User: The target is a nucleotidyltransferase from Chloroflexota, possibly just one domain of it: MTRLLGRLPRIEVDCDALGRPSRLRWEGWSEPVEVCNQWRVEEAWWRHPIQRDYYKVAGPRLLALVYRDGVDGTWHLERVYD
The starting nanobody, numbered sequentially rather than by an antibody scheme: QVKLQESGGGLVQPGGSLRLSCASSVPIDFIDPMGWYRQAPGKQRELVAGIFSSGITDYADSVKGRFTISRDDAKNTVFLQMNSLTTEDTAVYYCNAFLIRGGRRYDYWGQGTQVTVSS

A model of the two together, with the target as the first chain:
Amino acid sequence: MTRLLGRLPRIEVDCDALGRPSRLRWEGWSEPVEVCNQWRVEEAWWRHPIQRDYYKVAGPRLLALVYRDGVDGTWHLERVYD
Amino acid sequence: QVKLQESGGGLVQPGGSLRLSCASSVPIDFIDPMGWYRQAPGKQRELVAGIFSSGITDYADSVKGRFTISRDDAKNTVFLQMNSLTTEDTAVYYCNAFLIRGGRRYDYWGQGTQVTVSS
């Protein structure tokens, strides 16, 4: 069962040569990952663009949904699957 | 999931002030943005003001300089300070939370609070 995190933490992500996540890092923890699925979201609120590149990623101890903010380039952890 | 409760509406004379509150049932840190809309009788609902979790704000031209949106993360509450009110500001004011999760867009709305400006 998946659940939404109440707060979307900023994370650090290392990428491969194609710009896809290869490692997630946060709070002293790091884990290599492989991309299982990816998609792009383009929305707007009023006159403010919302652009996200989503990646479902799998590592030895996690399956997670992360995204890269298309406006400022930051990475965020949205969901951890159990 | 997200429940929003507005308060602070009422009857006020032209030139007066009101402060609206919108309490959220969940933390507002990553609800981007939260905002206030209003709907006057016979008109379409229109955006009044919005605030992002970053603190960035935006306003409709008709209220800029008179209204101030703010947030208090500890109370999970967004406020709209409305100054220099005119009869044109008479409307039901709705709190809104805009959210994208799992690639899906969600909009959550409060029940609304009436603001009436009359002499």
């Amino acid at each position: 069962m998946t659940r939404l995190l109440g707060r979307l933490p900023r994370i650090e992500v290392d990428c491969d040569a194609l710009g896809r996540p290869s490692r997630l890092r946060w709070e002293g923890w790091s884990e290599p990952v492989e991309v299982c699925n990816q998609w792009r979201v383009e929305e707007a609120w009023w006159r403010h663009p919302i652009q996200r590149d989503y990646y479902k990623v799998a590592g030895p101890r996690l399956l997670a949904l992360v995204y890269r903010d298309g406006v400022d380039g930051t990475w965020h952890l949205e969901r951890v699957y159990d | 999931q997200v429940k929003l409760q507005e308060s602070g509406g009422g009857l006020v004379q032209p030139g007066g002030s009101l402060r609206l509150s919108c309490a959220s049932s969940v933390p507002i840190d990553f609800i981007d943005p939260m905002g206030w809309y209003r709907q006057a009788p016979g008109k379409q609902r229109e955006l009044v003001a919005g605030i992002f979790s970053s603190g960035i704000t935006d306003y409709a031209d008709s209220v800029k300089g008179r209204f101030t949106i703010s947030r208090d993360d500890a109370k999970n509450t967004v406020f709209l300070q409305m100054n220099s009110l005119t009869t044109e500001d008479t409307a039901v004011y709705y709190c809104n939370a805009f959210l994208i999760r799992g690639g899906r867009r969600y909009d959550y709305w409060g029940q609304g609070t009436q603001v009436t400006v009359s002499s």

Advisor: All structures and binding changes here are computed predictions, not measurements.

User: Which direction does affinity move with G50L/R101Y?

Advisor: Sharply downward, by prediction, with no reliable pose. The binder's G50 in CDR2 grazed the target's W45, and R101 in CDR3 lay against the target's L8 and E78. Leucine may not fit where glycine did, though either mutation could be responsible.

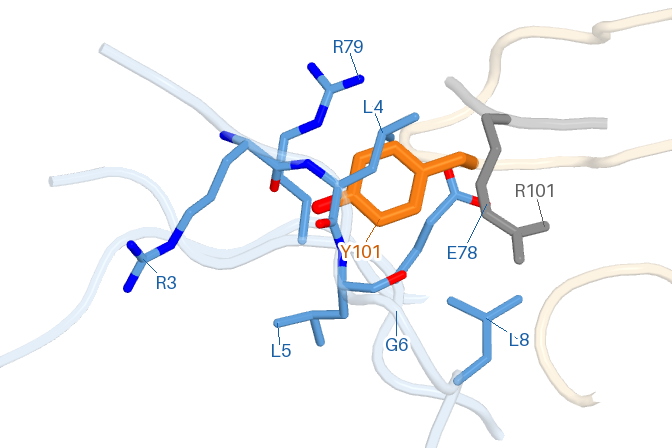
R101Y overlaid on the earlier pose near target L8 and E78, with the old side chain gray, the new orange and the target's residues blue. Throughout, dashed lines are the polar contacts of just the one model drawn; the description keeps to bonds found in a majority of the models.

User: Say whether F30Y/P33A raises binding.

Advisor: It is predicted to, making this the best design so far. In CDR1, Y30 rests on the target's L4 and G6, where phenylalanine met R7 and L8, and A33 keeps proline's contact with target W45. Binder D32 gains a salt bridge to target R52, N96 replaces Y37 in hydrogen bonding to W45, and R105 bonds to the target's A44 backbone. The loop may settle better, though neither mutation can be credited alone.

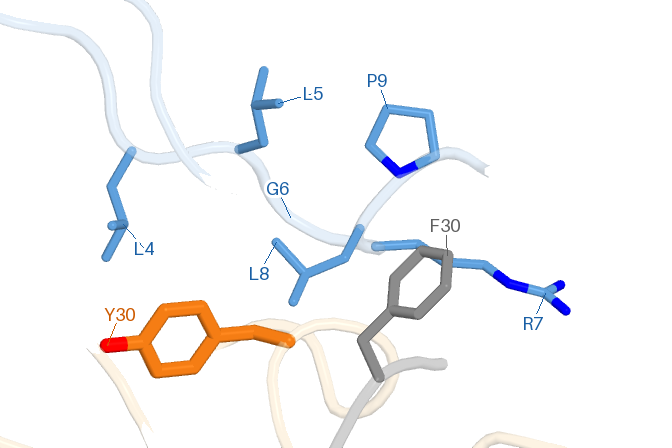
F30Y beside target L4, G6, R7 and L8.

User: Does Y30K/A33E push affinity up or down?

Advisor: Far down, in the prediction, and no convincing pose emerges. Lysine replaces the ring on target L4 and G6, while glutamate puts a charge where alanine touched target W45. Burying a carboxylate against tryptophan is probably costly.

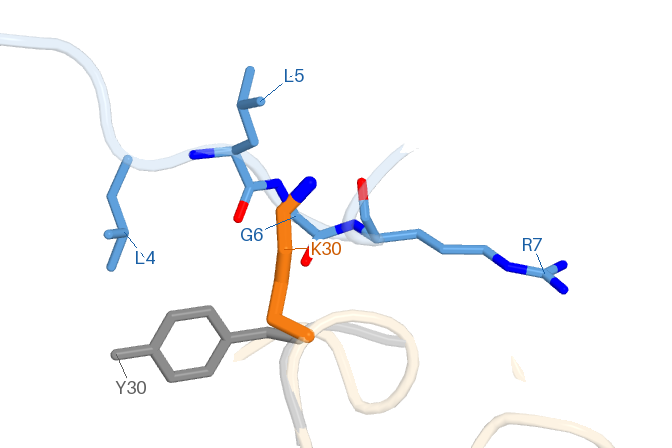
Y30K overlaid on the earlier pose near target L4 and G6.

User: Which way does Y30F/F52H take it?

Advisor: Nowhere; predicted affinity stays about level, so the design stands. F30 only brushes the target's L4, L5 and G6. In CDR2, H52 keeps phenylalanine's contact with target W45 but loses H48, and binder L47 and N96 let go of W45. These losses apparently cost little.

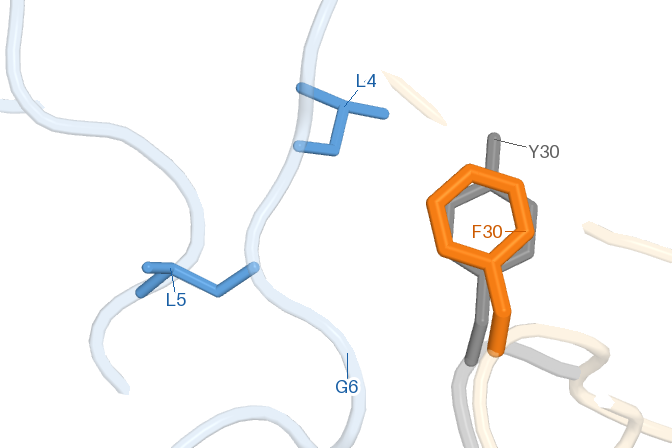
Y30F beside target L4, L5 and G6.

User: Does S53G/I100A improve binding?

Advisor: No, it lowers modelled binding. Binder position 53 has no steady contact either way. In CDR3, A100 keeps the backbone hydrogen bond to target R52 but gives up isoleucine's packing on V41, E43 and I50, and binder R105 stops leaning on E43. Uncompensated loss of packing is a plausible cause.

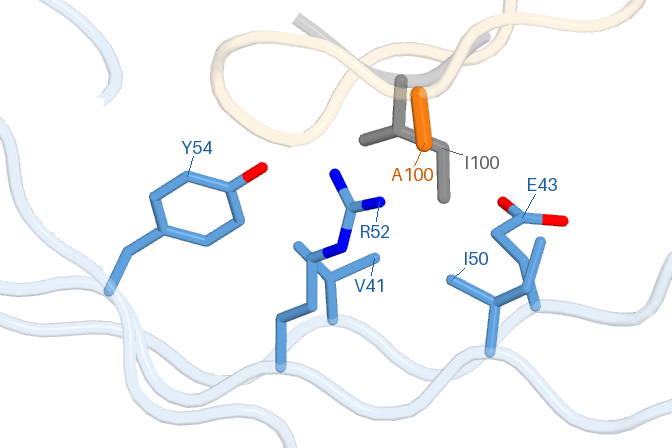
I100A among target V41, E43, I50 and R52.

User: What's your opinion on D29Y/Y30G, up or down?

Advisor: Neither, the predictions suggest, so it isn't kept. In CDR1, Y29 trades aspartate's packing on target R7 for contact with G6 and a bond between its backbone and R7's. G30 hardly reaches G6. One tyrosine may be standing in for the other.

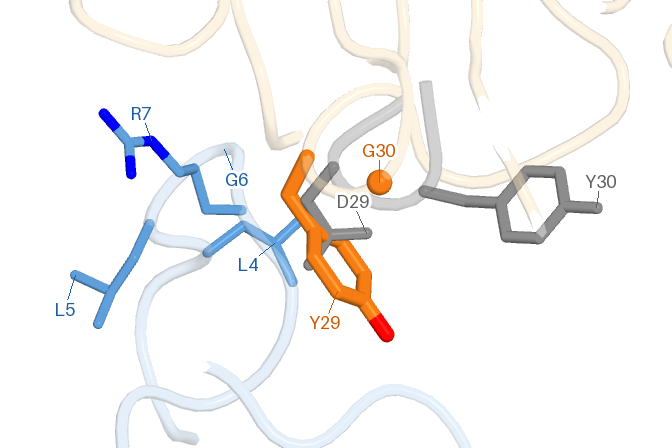
D29Y/Y30G along target L4 through R7.

User: Where does affinity go with Y59H/I100S?

Advisor: Upward, as computed, and this becomes the best design so far. In CDR2, H59 keeps tyrosine's backbone bond to target R47. S100 swaps isoleucine's packing for a hydrogen bond to target E43 and still holds R52, while binder G102 gains backbone bonds to target W39 and Y54. A small hydroxyl side chain may let CDR3 sit closer while supplying a bond alanine cannot, though Y59H could also contribute.

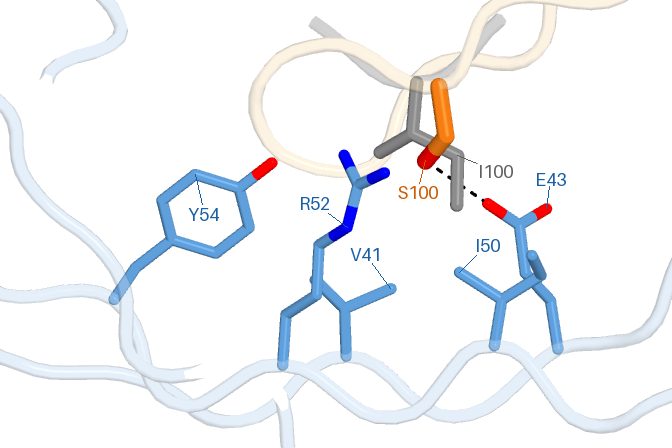
I100S among target V41, E43, R52 and Y54.

User: Tell me whether D29N/F98P raises binding.

Advisor: It doesn't; predicted binding drops steeply, leaving no dependable pose. Asparagine cannot keep the salt bridge that D29 by now makes with target R7. Proline removes the CDR3 ring lying on target W45 and I50, and may distort the backbone too.

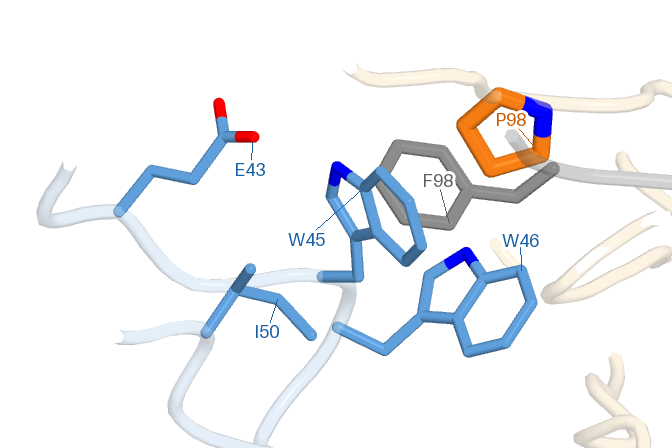
F98P beside target W45 and I50.

User: Is G50F/I56Q a push up or down?

Advisor: Far down, as modelled, with no trustworthy pose. These CDR2 residues only skimmed the target, G50 at W45 and W46, and I56 at H48. Both candidates that enlarge position 50 fare badly, which suggests there is little room there.

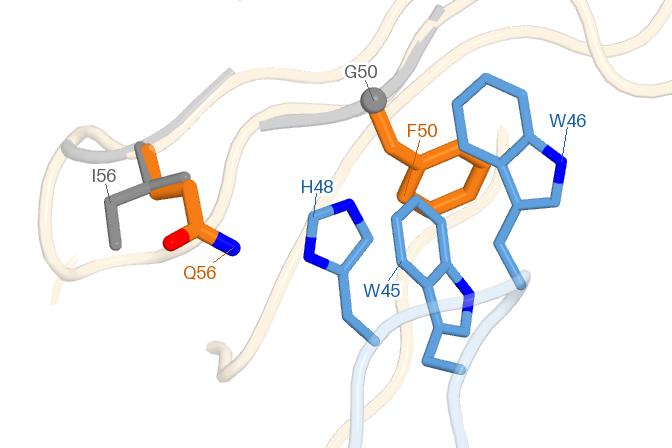
G50F/I56Q overlaid on the earlier pose near target W45, W46 and H48.

User: Which direction does F52H/S100I move affinity?

Advisor: Downward, by prediction. H52 again loses target H48. I100 regains packing on target V41, E43 and I50, but serine's bond to E43 disappears, as do binder G102's bonds to W39 and Y54. Since F52H was part of a neutral pair, S100I is the likelier cause.

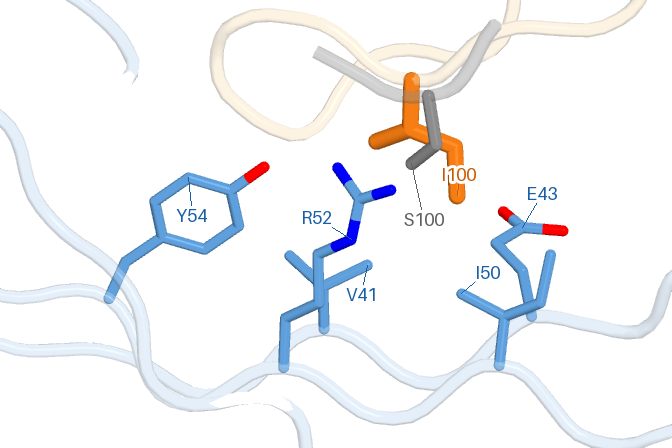
S100I among target V41, E43, I50 and Y54.

User: Does D29L/A33D strengthen binding?

Advisor: No, computed binding is much weaker, and the pose is unresolved. Leucine cannot form the salt bridge to target R7, and aspartate brings charge to alanine's spot on target W45. As with glutamate, an acid seems unwelcome there, though it never appears alone.

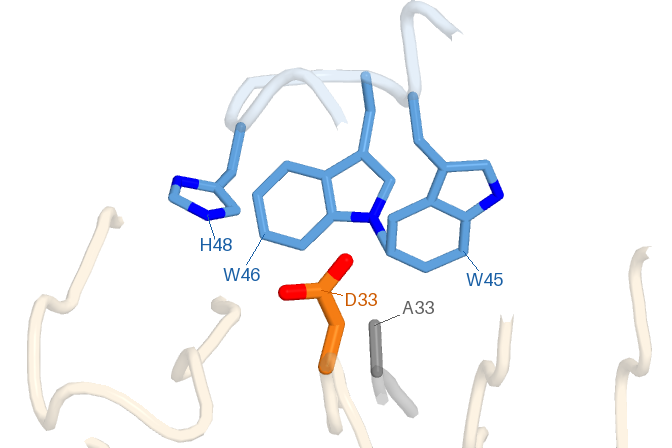
A33D beside target W45.

User: How do you read S100Q/R101Y, up or down?

Advisor: Down, in the prediction. Q100 lies on target R52 and makes backbone bonds to R7 and R52, but loses E43, and binder G102 again releases W39 and Y54. Y101 keeps target E78 but not L8. Glutamine may be too long for serine's place. This tyrosine permits a pose, which casts more suspicion on G50L earlier.

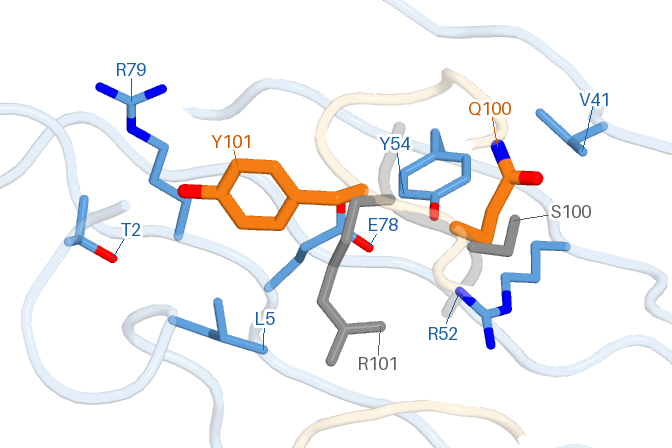
S100Q/R101Y near target R52, Y54 and E78.

User: Which way does affinity shift with D32E/D58I?

Advisor: Steeply downward, as modelled, without a credible pose. In CDR2, D58 packed on target W46 and H48, hydrogen bonded to H48 and paired with R47's charge; isoleucine can make neither polar link. E32 keeps its charge, but the extra length may disturb the salt bridge to target R52.

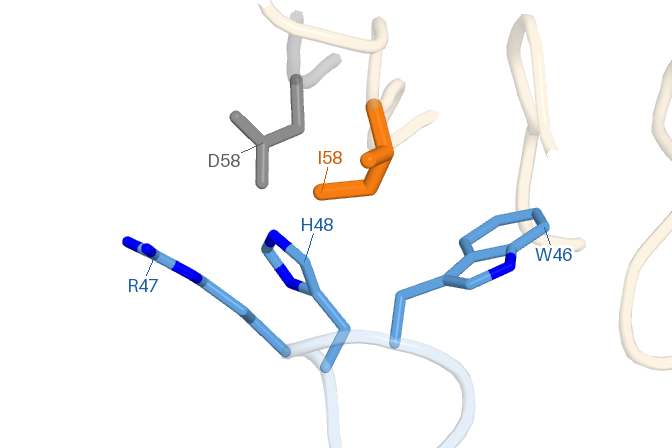
D58I beside target W46, R47 and H48.

User: Say whether Y30L/R105I raises binding.

Advisor: It doesn't; predicted binding falls a long way, and no pose is convincing. Y30 rested on target L5 and G6, and R105 in CDR3 bonded to the target's A44 backbone. Position 30 tolerated even glycine in one pairing, so losing the arginine, near acidic target E43, may matter more.

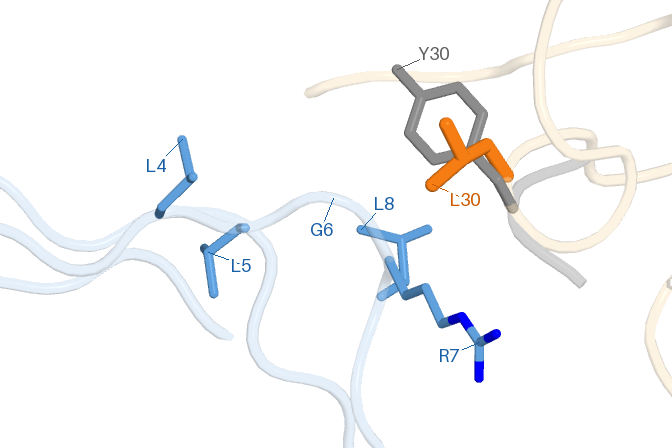
Y30L beside target L5 and G6.

User: Would D29S/S100H send affinity up or down?

Advisor: Far down, by prediction. S29 loses the salt bridge and scarcely touches target R7. H100 packs on target V41 and E43 and bonds to E43, R52 and Y54, yet binder G102 loses W39 and Y54. A bond to E43 seems insufficient when the side chain is bulky, though D29S may share the blame.

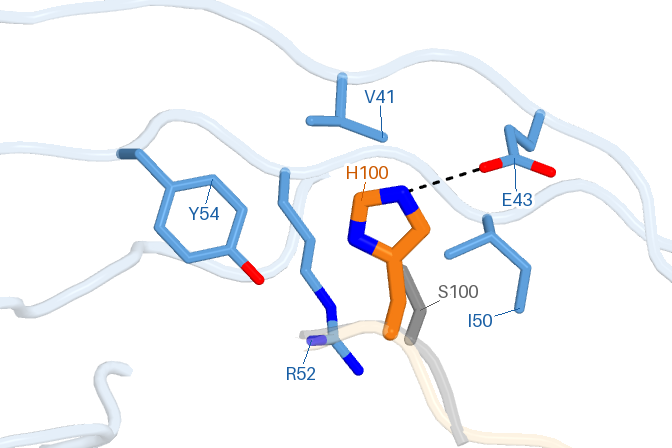
S100H among target V41, E43, R52 and Y54.

User: Where does F52L/R101L take affinity?

Advisor: Upward, as computed, giving the best design so far. L52 preserves packing on target W45 and H48. L101 keeps target E78, leaves L8 and removes a positive charge near target R52, plausibly easing repulsion. Binder V26 now meets target L4, Y30 makes a backbone bond to R7, and D32 takes over D29's salt bridge to R7. The two mutations' shares can't be separated.

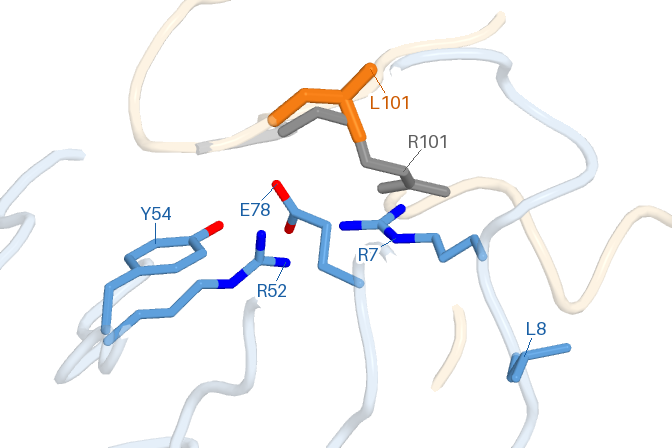
R101L near target L8, R52 and E78.

User: Does D58S/S100I raise binding?

Advisor: No, it lowers predicted binding, and the pose moves. S58 only grazes target W46, giving up aspartate's links to R47 and H48. I100 packs on target V41, R52 and Y54 but loses the bonds to E43 and R7. Binder V26, H59 and G102 also shed contacts, so two anchors appear to loosen together.

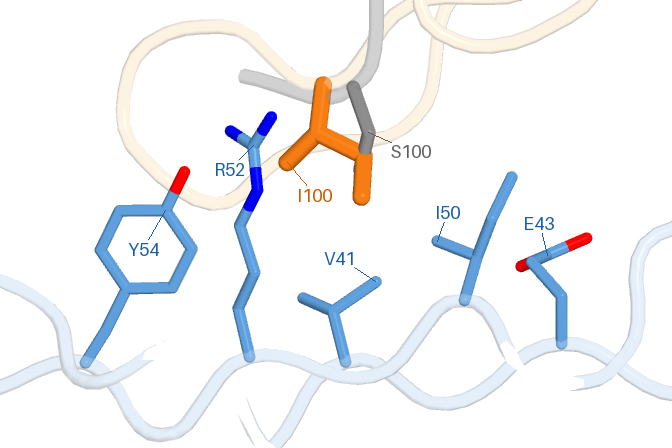
S100I among target V41, E43, R52 and Y54.

User: Which design is best overall?

Advisor: The one carrying F30Y/P33A/F52L/Y59H/I100S/R101L. It is predicted to bind far better than the start, with moderate confidence in its interface.
Its sequence: QVKLQESGGGLVQPGGSLRLSCASSVPIDYIDAMGWYRQAPGKQRELVAGILSSGITDHADSVKGRFTISRDDAKNTVFLQMNSLTTEDTAVYYCNAFLSLGGRRYDYWGQGTQVTVSS

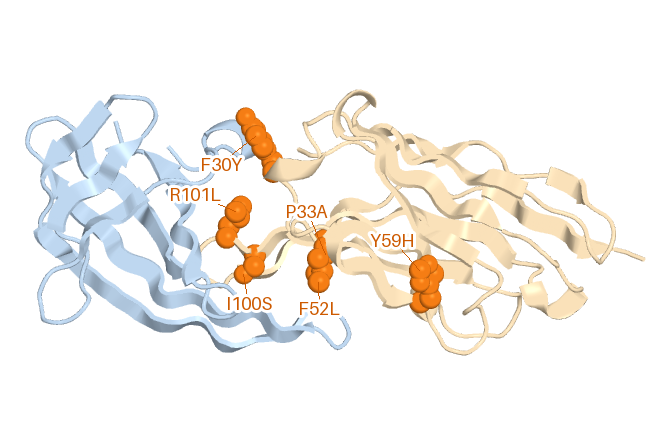
The final complex, with the target pale blue, the binder pale orange and the side chains changed from the start as orange spheres.

User: What does this target want from a binder?

Advisor: The predictions favor nonpolar cover for the target's W45, W46 and I50, supplied by binder A33, L47, L52 and F98, with glycine kept at 50. Around that patch they favor complementary charges: binder D58 for target R47, D32 for R7 and R52, and R105 for E43. In CDR3, they favor serine at 100, bonding to target E43 and seemingly letting binder G102 reach W39 and Y54, and leucine at 101, uncharged near target R52.

They disfavor bulk at binder position 50, acids at 33, proline at 98, larger replacements for S100, and removing the charge at 58 or 105. Because every mutation came in a pair, each preference remains an inference.